# Editing a nanobody against a helicase associated domain

The target was a helicase associated domain-containing protein from Streptomycetaceae, possibly a single domain of it: MQPLQAPSPTPAAGRAAKGPSKASQAFQRGLAALTQYIAREGHHRVPRSHTEQITVEGEVTPVRLGVFMSNTKQRRDKLGDPQRAALRELGIEWA

The starting binder was a 124-residue nanobody: QVQLVESGGGLVQAGGSLTLSCVASGRTIRLPAMGWFRQAPGKEREFVAAISRIGGSTNYADSVKGRFTISRDDAKNTVYLQMNSLKPEETAVYYCAASLFLDYPDDEKYYQYWGQGTQVTVSS

Modelled complex:
């Protein structure tokens, strides 16, 4: 039996398609994993090798959260305002 | 882990009002999005309303716009759904849900945390 998949979204006129792009999906999964980590640990000091399991579309999905944090910090000048705001809300000071 | 507990459901006459509450417990985390879904007997669960913590933006199903209002109180980790001018077809189990994602407020597959539901019955 094939796993169930989310319905294909209908794109809004003049905006990105409802379905996530690869880059947007990756950032949102990293952000979700970070949120869950902080909820559990009470801080945002994530070991570089840490993998966090989150549920996406009903499936347990691993996210390399340590790598996400390191890469995002390294590329912080490329963050858009919504991404920067989301990280700052979680207490990420370098964002 | 985060747990969501709904309250405020019950029996109400058509045209009446009801306020649902949803308390998020666990560590003091402010989830990016919280929302309400409902499931009427014999129907699929459907989106009702959602509120984003960042920016406070709200989203409503077309069928409830102008009658329902979602709000939040971050100090109490609580989300409210004020339901006015209730109709018999709004009889359903109402579920509070929370998402780790900022996008897709109307798509239940992007919500990771769910309450047990509270029954709302609107009598004609």
């Amino acid at each position: 039996m094939q796993p169930l998949q989310a319905p294909s979204p209908t794109p809004a006129a003049g905006r990105a398609a409802k379905g996530p792009s690869k880059a947007s999906q990756a950032f949102q999964r990293g952000l979700a994993a970070l949120t869950q980590y902080i909820a559990r640990e009470g801080h945002h000091r994530v070991p570089r090798s840490h993998t966090e399991q989150i549920t996406v579309e009903g499936e347990v999905t691993p996210v390399r959260l340590g790598v996400f944090m390191s890469n995002t910090k390294q590329r912080r000048d490329k963050l858009g305002d919504p991404q920067r705001a989301a990280l700052r809300e979680l207490g990420i000071e370098w964002a | 882990q985060v747990q969501l507990v709904e309250s405020g459901g019950g029996l109400v006459q058509a045209g009446g009002s009801l306020t649902l509450s949803c308390v998020a417990s666990g560590r003091t985390i402010r989830l990016p999005a919280m929302g309400w879904f409902r499931q009427a007997p014999g129907k699929e669960r459907e989106f009702v309303a959602a509120i984003s913590r960042i920016g406070g933006s709200t989203n409503y199903a077309d069928s409830v716009k102008g009658r329902f209002t979602i709000s939040r109180d971050d100090a109490k980790n609580t989300v409210y759904l004020q339901m006015n001018s209730l109709k018999p077809e709004e009889t359903a189990v109402y579920y509070c849900a929370a998402s780790l994602f900022l996008d897709y407020p109307d798509d239940e597959k992007y919500y990771q945390y769910w309450g047990q539901g509270t029954q709302v019955t609107v009598s004609s």

The site lay mainly on the target's helical stretches Q28–E41 and A85–L90 and its strand I54–V56, with adjoining loops. Numbering is sequential along each chain, not by an antibody scheme. All structures and binding effects here were computed rather than measured, however plausible they seem. Each candidate was compared with the parent sequence, the best design up to that point.

## L100M/K109M

L100M/K109M was computed to be unfavorable. Methionine replaced a branched hydrophobic residue and a positive charge in the binder's CDR3. Neither parent nor candidate had a reliable binding pose, so contacts could not explain the result. The parent was kept.

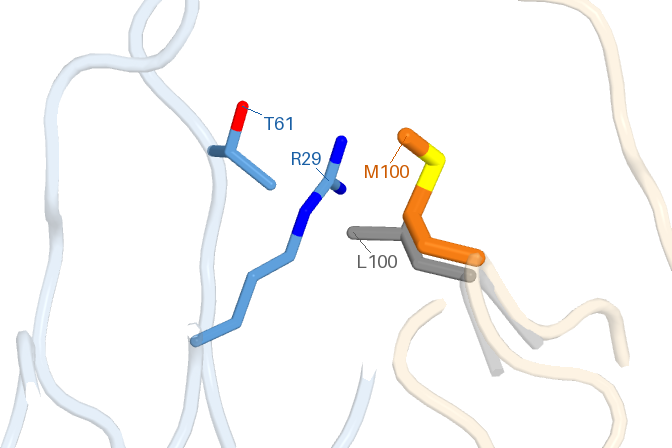
L100M near target R29 and T61, with the old binder overlaid on the new pose (old side chain gray, new orange, target residues blue). Each close-up shows one of several predicted models, with close polar atoms joined by dashes; the text counts only contacts that most of the models share.

## L100G/D103S

L100G/D103S was predicted to destabilize the complex and was dropped. It removed a hydrophobic side chain and a negative charge from CDR3. Glycine may have loosened the loop, but both poses were too uncertain to tell.

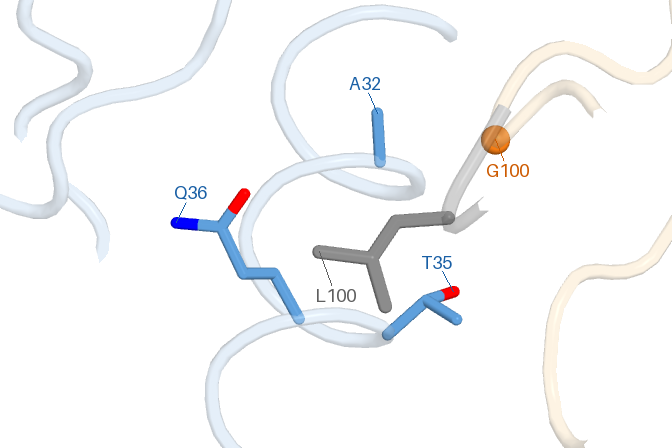
L100G with target A32, T35 and Q36.

## P32V/F101L/Q112Y

P32V/F101L/Q112Y was predicted to be damaging. CDR1 lost a rigid proline, while CDR3 gave up one aromatic ring and gained another. Again no dependable pose emerged, and the starting sequence remained the parent.

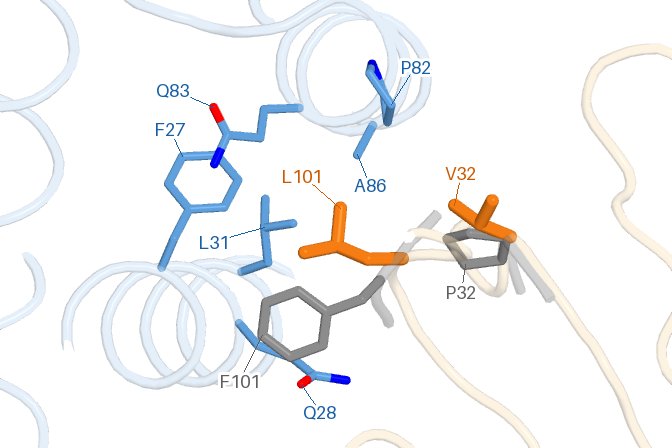
F101L and P32V near target Q28, L31 and A86, with the old binder overlaid on the new pose.

## L31F/L102Y/K109S

L31F/L102Y/K109S was predicted to stabilize the complex and became the parent sequence. A credible pose now appeared. In CDR3, Y102 lay against target Q28 and L31 and hydrogen-bonded to Q28 through its own backbone, while S109 touched target E57. Binder F31, in CDR1, made no lasting contact. A broad ring may have suited the helix face, although no edit was tested alone.

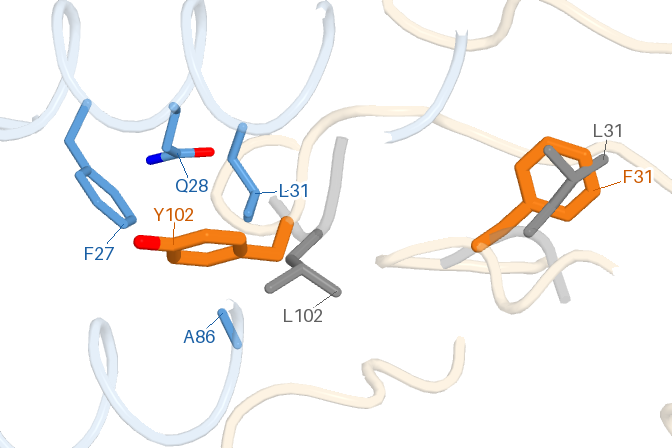
L102Y and L31F with target F27, Q28, L31 and A86.

## T28Y/I54L/Y102F

T28Y/I54L/Y102F was computed to be favorable and was carried forward. Binder Y102 had contacted target Q28 and L31; F102 lost the Q28 contacts but reached L31, A86, E89 and L90. This largely nonpolar patch plausibly suited a ring without a hydroxyl.

In CDR2, I54 had touched target P82 and A86, whereas L54 met A85. Binder position 28, in CDR1, had no stable contact before or after. Elsewhere, binder P32 gained contact with target T35, and binder L100 with target Q36.

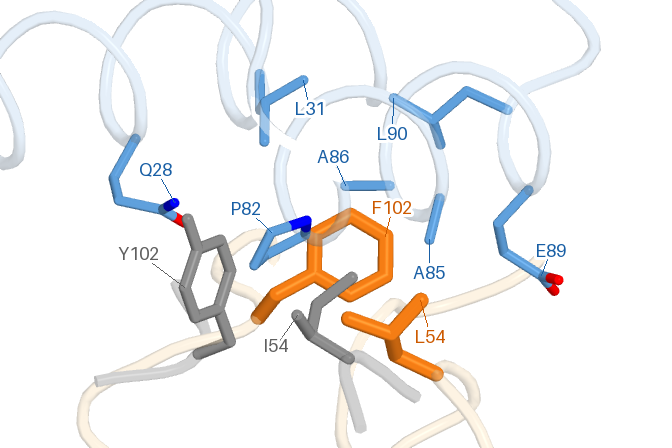
Y102F and I54L with target L31, A85, A86, E89 and L90.

## R53G/F101Y/Y104V

R53G/F101Y/Y104V was predicted to destabilize the complex severely, and the parent stood. Binder R53, in CDR2, had formed a salt bridge with target E89, which glycine could not do. Binder F101 had rested on target Q28, R29, A32 and V56, and binder Y104 on target P20. With no reliable pose left, the lost charge, added hydroxyl and missing ring were all possible causes.

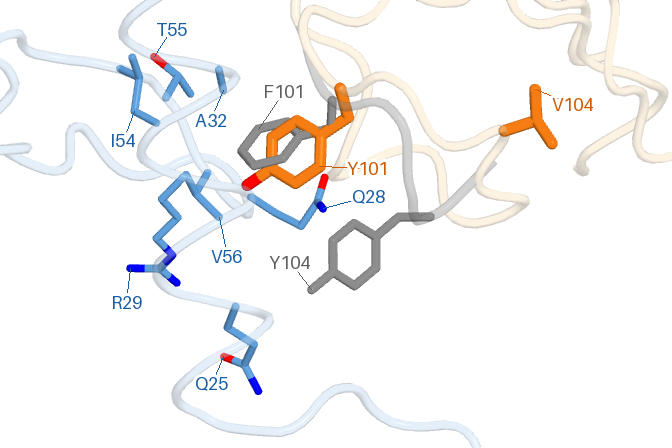
F101Y and Y104V overlaid on the parent's pose, near target Q28, R29, A32 and V56.

## R53G/Y104S/S109R

R53G/Y104S/S109R was computed to be highly unfavorable and was discarded. The same salt bridge and ring were removed, and the pose again became uncertain. Binder S109 had shared a backbone-to-backbone hydrogen bond with target E57; arginine offered a complementary charge but much more bulk. Two poor candidates now shared R53G, though both also shrank binder position 104.

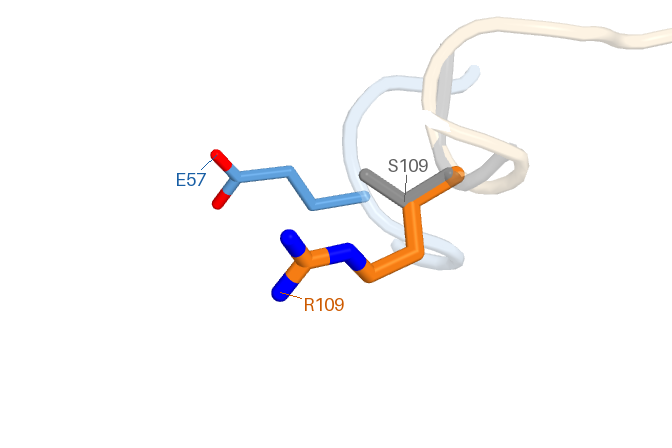
S109R overlaid on the parent's pose, beside target E57.

## R27K/R30N/P32V

R27K/R30N/P32V was predicted to be very damaging and was not kept. In the parent's CDR1, R27 had hydrogen-bonded to the backbone of target R40, R30 had grazed target T35 and E89, and P32 had sat against T35. The candidate had no credible pose. Lysine has fewer hydrogen-bond donors than arginine, asparagine lacks its charge, and valine constrains a loop less than proline; any of these could have mattered.

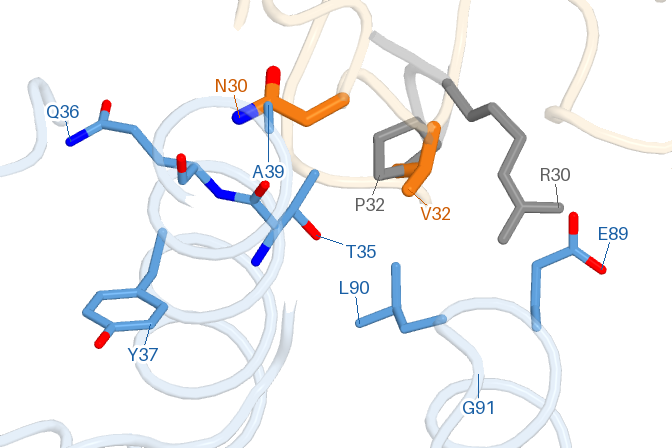
R30N and P32V overlaid on the parent's pose, near target T35, A39 and E89.

## F102L/D103Q

For F102L/D103Q, the prediction was a strongly destabilized complex, leaving the parent in place. Binder F102 had covered target L31, A86, E89 and L90, and binder D103 had touched target Q28. No trustworthy pose remained, as in the earlier designs with leucine at 102. Leucine may have been too small to span both helices, although D103Q could also have contributed.

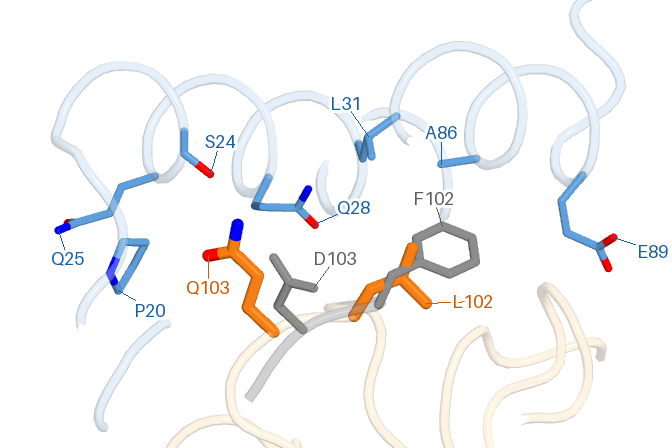
F102L and D103Q overlaid on the parent's pose, near target Q28, L31, A86 and E89.

## I29V/P105T

I29V/P105T was predicted to be advantageous and became the parent. Binder I29 had touched target A39, but the shorter V29 had no persistent contact, nor did either residue at binder position 105. Binder R30 gained a salt bridge to target E89, while binder D103 lost contact with target Q28. The benefit may therefore have been indirect, through a resettling of the loops.

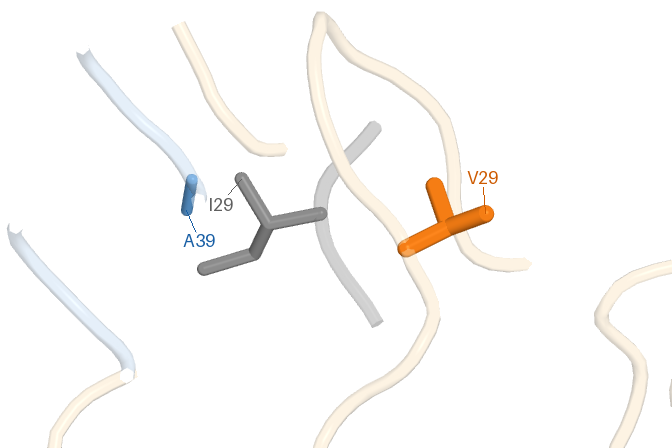
I29V beside target A39.

## Y104R/Y113D

Y104R/Y113D was computed to be favorable, and both CDR3 edits were retained. Binder Y104 had contacted target P20 and Q28; R104 kept only P20. Binder Y113 had brushed target Q36, whereas D113 made no regular contact. Meanwhile binder Y28 reached target T35, and binder D103 regained target Q28. The edited residues' own contacts did not explain the gain, but position 104 evidently did not require a ring.

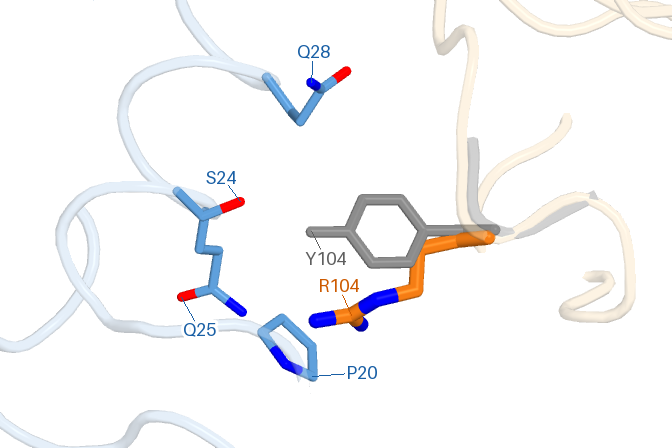
Y104R with target P20, S24, Q25 and Q28.

## L54A/L100A

L54A/L100A was predicted to be severely damaging, and the parent was kept. Binder L54 had covered target A85 and A86, and binder L100 had lain along target A32, T35 and Q36. Alanine probably could not reach these surfaces, and cutting back both leucines left no reliable pose.

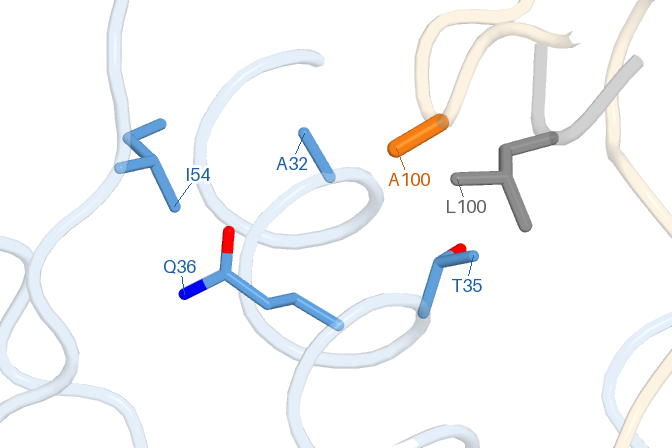
L100A with target A32, T35, Q36 and I54.

## P32Y/Y110W/Q112L

P32Y/Y110W/Q112L was computed to be strongly unfavorable and was set aside. Binder P32 had touched target T35. In CDR3, Y110 had contacted target V56 and hydrogen-bonded to E57, and Q112 had hydrogen-bonded to the backbone of target T55. The edits added bulk and removed a hydroxyl and an amide, so crowding or lost hydrogen bonds could explain why the pose became uncertain.

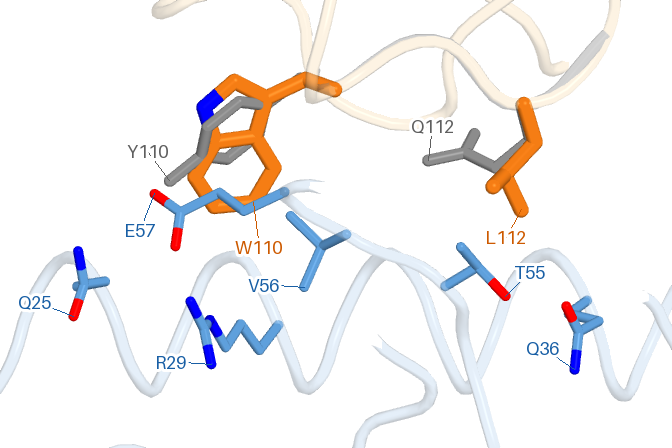
Y110W and Q112L overlaid on the parent's pose, near target T55, V56 and E57.

## R30V/L100Y

R30V/L100Y was predicted to destabilize the complex greatly and was not adopted. Valine could not maintain binder R30's salt bridge to target E89, and tyrosine may have been too large for L100's place against target A32, T35 and Q36. Without a dependable pose, the two effects could not be separated.

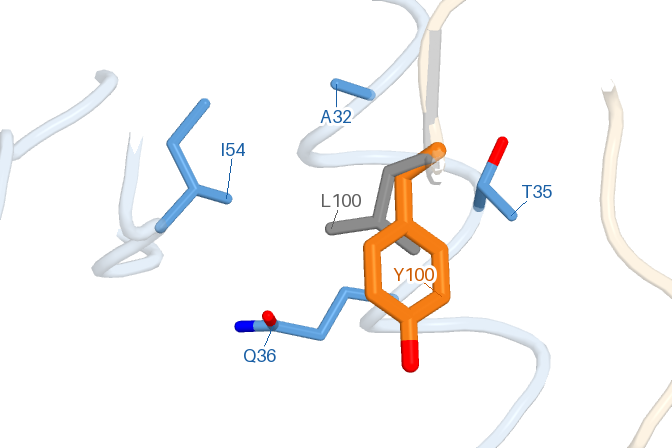
L100Y overlaid on the parent's pose, near target A32, T35 and Q36.

## R27K/L54W

R27K/L54W was predicted to be highly damaging, so the parent was unchanged. Binder R27 had lain against target R40 and hydrogen-bonded to its backbone, and binder L54 had fitted over target A85 and A86. No credible pose survived. Tryptophan may have crowded that helix, but R27K had also appeared in an earlier poor candidate.

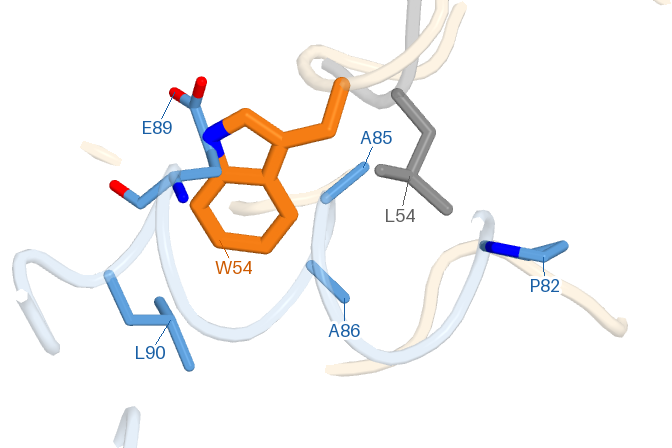
L54W overlaid on the parent's pose, near target A85, A86 and E89.

## L100V/R104W/D107K/D113Y

L100V/R104W/D107K/D113Y was predicted to stabilize the complex and was accepted. Binder V100 kept leucine's contacts with target A32, T35 and Q36, suggesting that a compact branched side chain sufficed. Binder W104 lost arginine's contact with target P20, binder position 107 stayed without stable contacts despite its reversed charge, and the restored Y113 only skimmed target Q36 and A39.

The pose also shifted. Binder R27 gained a hydrogen bond to the backbone of target E41 and contact with G42, binder Y28 moved from target T35 to I38, and binder F101 left target Q28 and R29. The gain may have come from this repositioning, which could not be assigned to one edit.

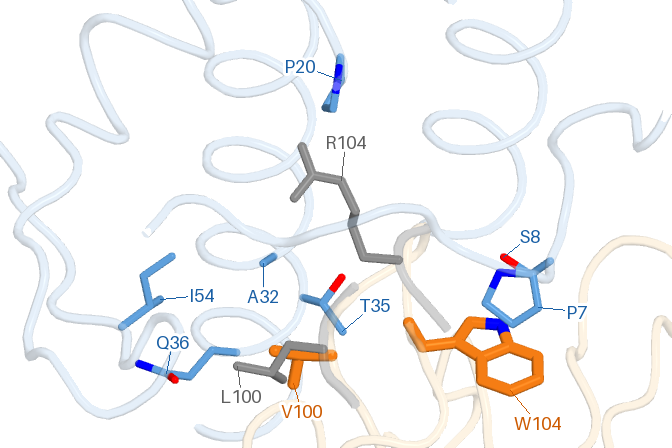
L100V and R104W with target P20, A32, T35 and Q36.

## The resulting design

That candidate was the best overall, with a confidently modelled interface and far better predicted binding than the start. It carried T28Y/I29V/L31F/I54L/L100V/L102F/Y104W/P105T/D107K/K109S.

Its sequence was: QVQLVESGGGLVQAGGSLTLSCVASGRYVRFPAMGWFRQAPGKEREFVAAISRLGGSTNYADSVKGRFTISRDDAKNTVYLQMNSLKPEETAVYYCAASVFFDWTDKESYYQYWGQGTQVTVSS

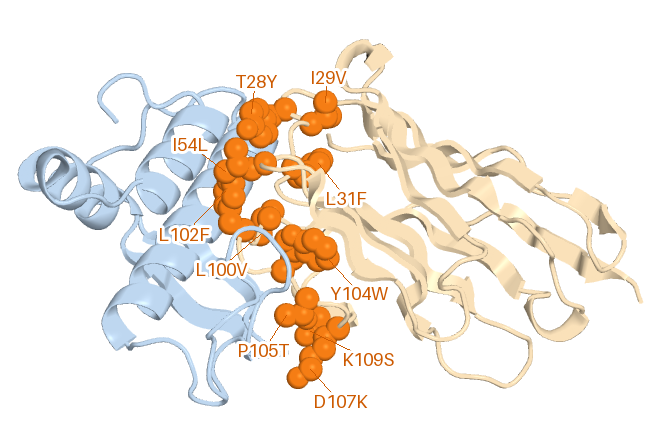
The final complex, with the target pale blue, the binder pale orange and side chains that differ from the start as orange spheres.

## What the target asked of a binder

The predictions favored a hydrophobic center built from CDR3. Binder F102 spanned target L31, A86 and L90, and binder F101 covered target A32, I54 and V56. Medium-sized aliphatic residues suited the flatter helix surfaces: valine or leucine at binder position 100, against target A32, T35 and Q36, and leucine at binder position 54, over target A85 and A86. Binder P32 rested on target T35, while binder Y28 lay against target I38, A39 and L90 and hydrogen-bonded to the backbone of E89.

Around this center, the models favored three binder arginines: R30 and R53 in salt bridges with target E89, and R27 hydrogen-bonded to the backbone of target R40 and E41. Binder D103 added a hydrogen bond from its backbone to target Q28.

The predictions argued against replacing those arginines, P32 or the two phenylalanines, against alanine or bulky aromatics at binder positions 54 and 100, and against changing binder Y110 and Q112. Because every candidate combined edits, these cautions applied more firmly to the combinations tested than to any single residue.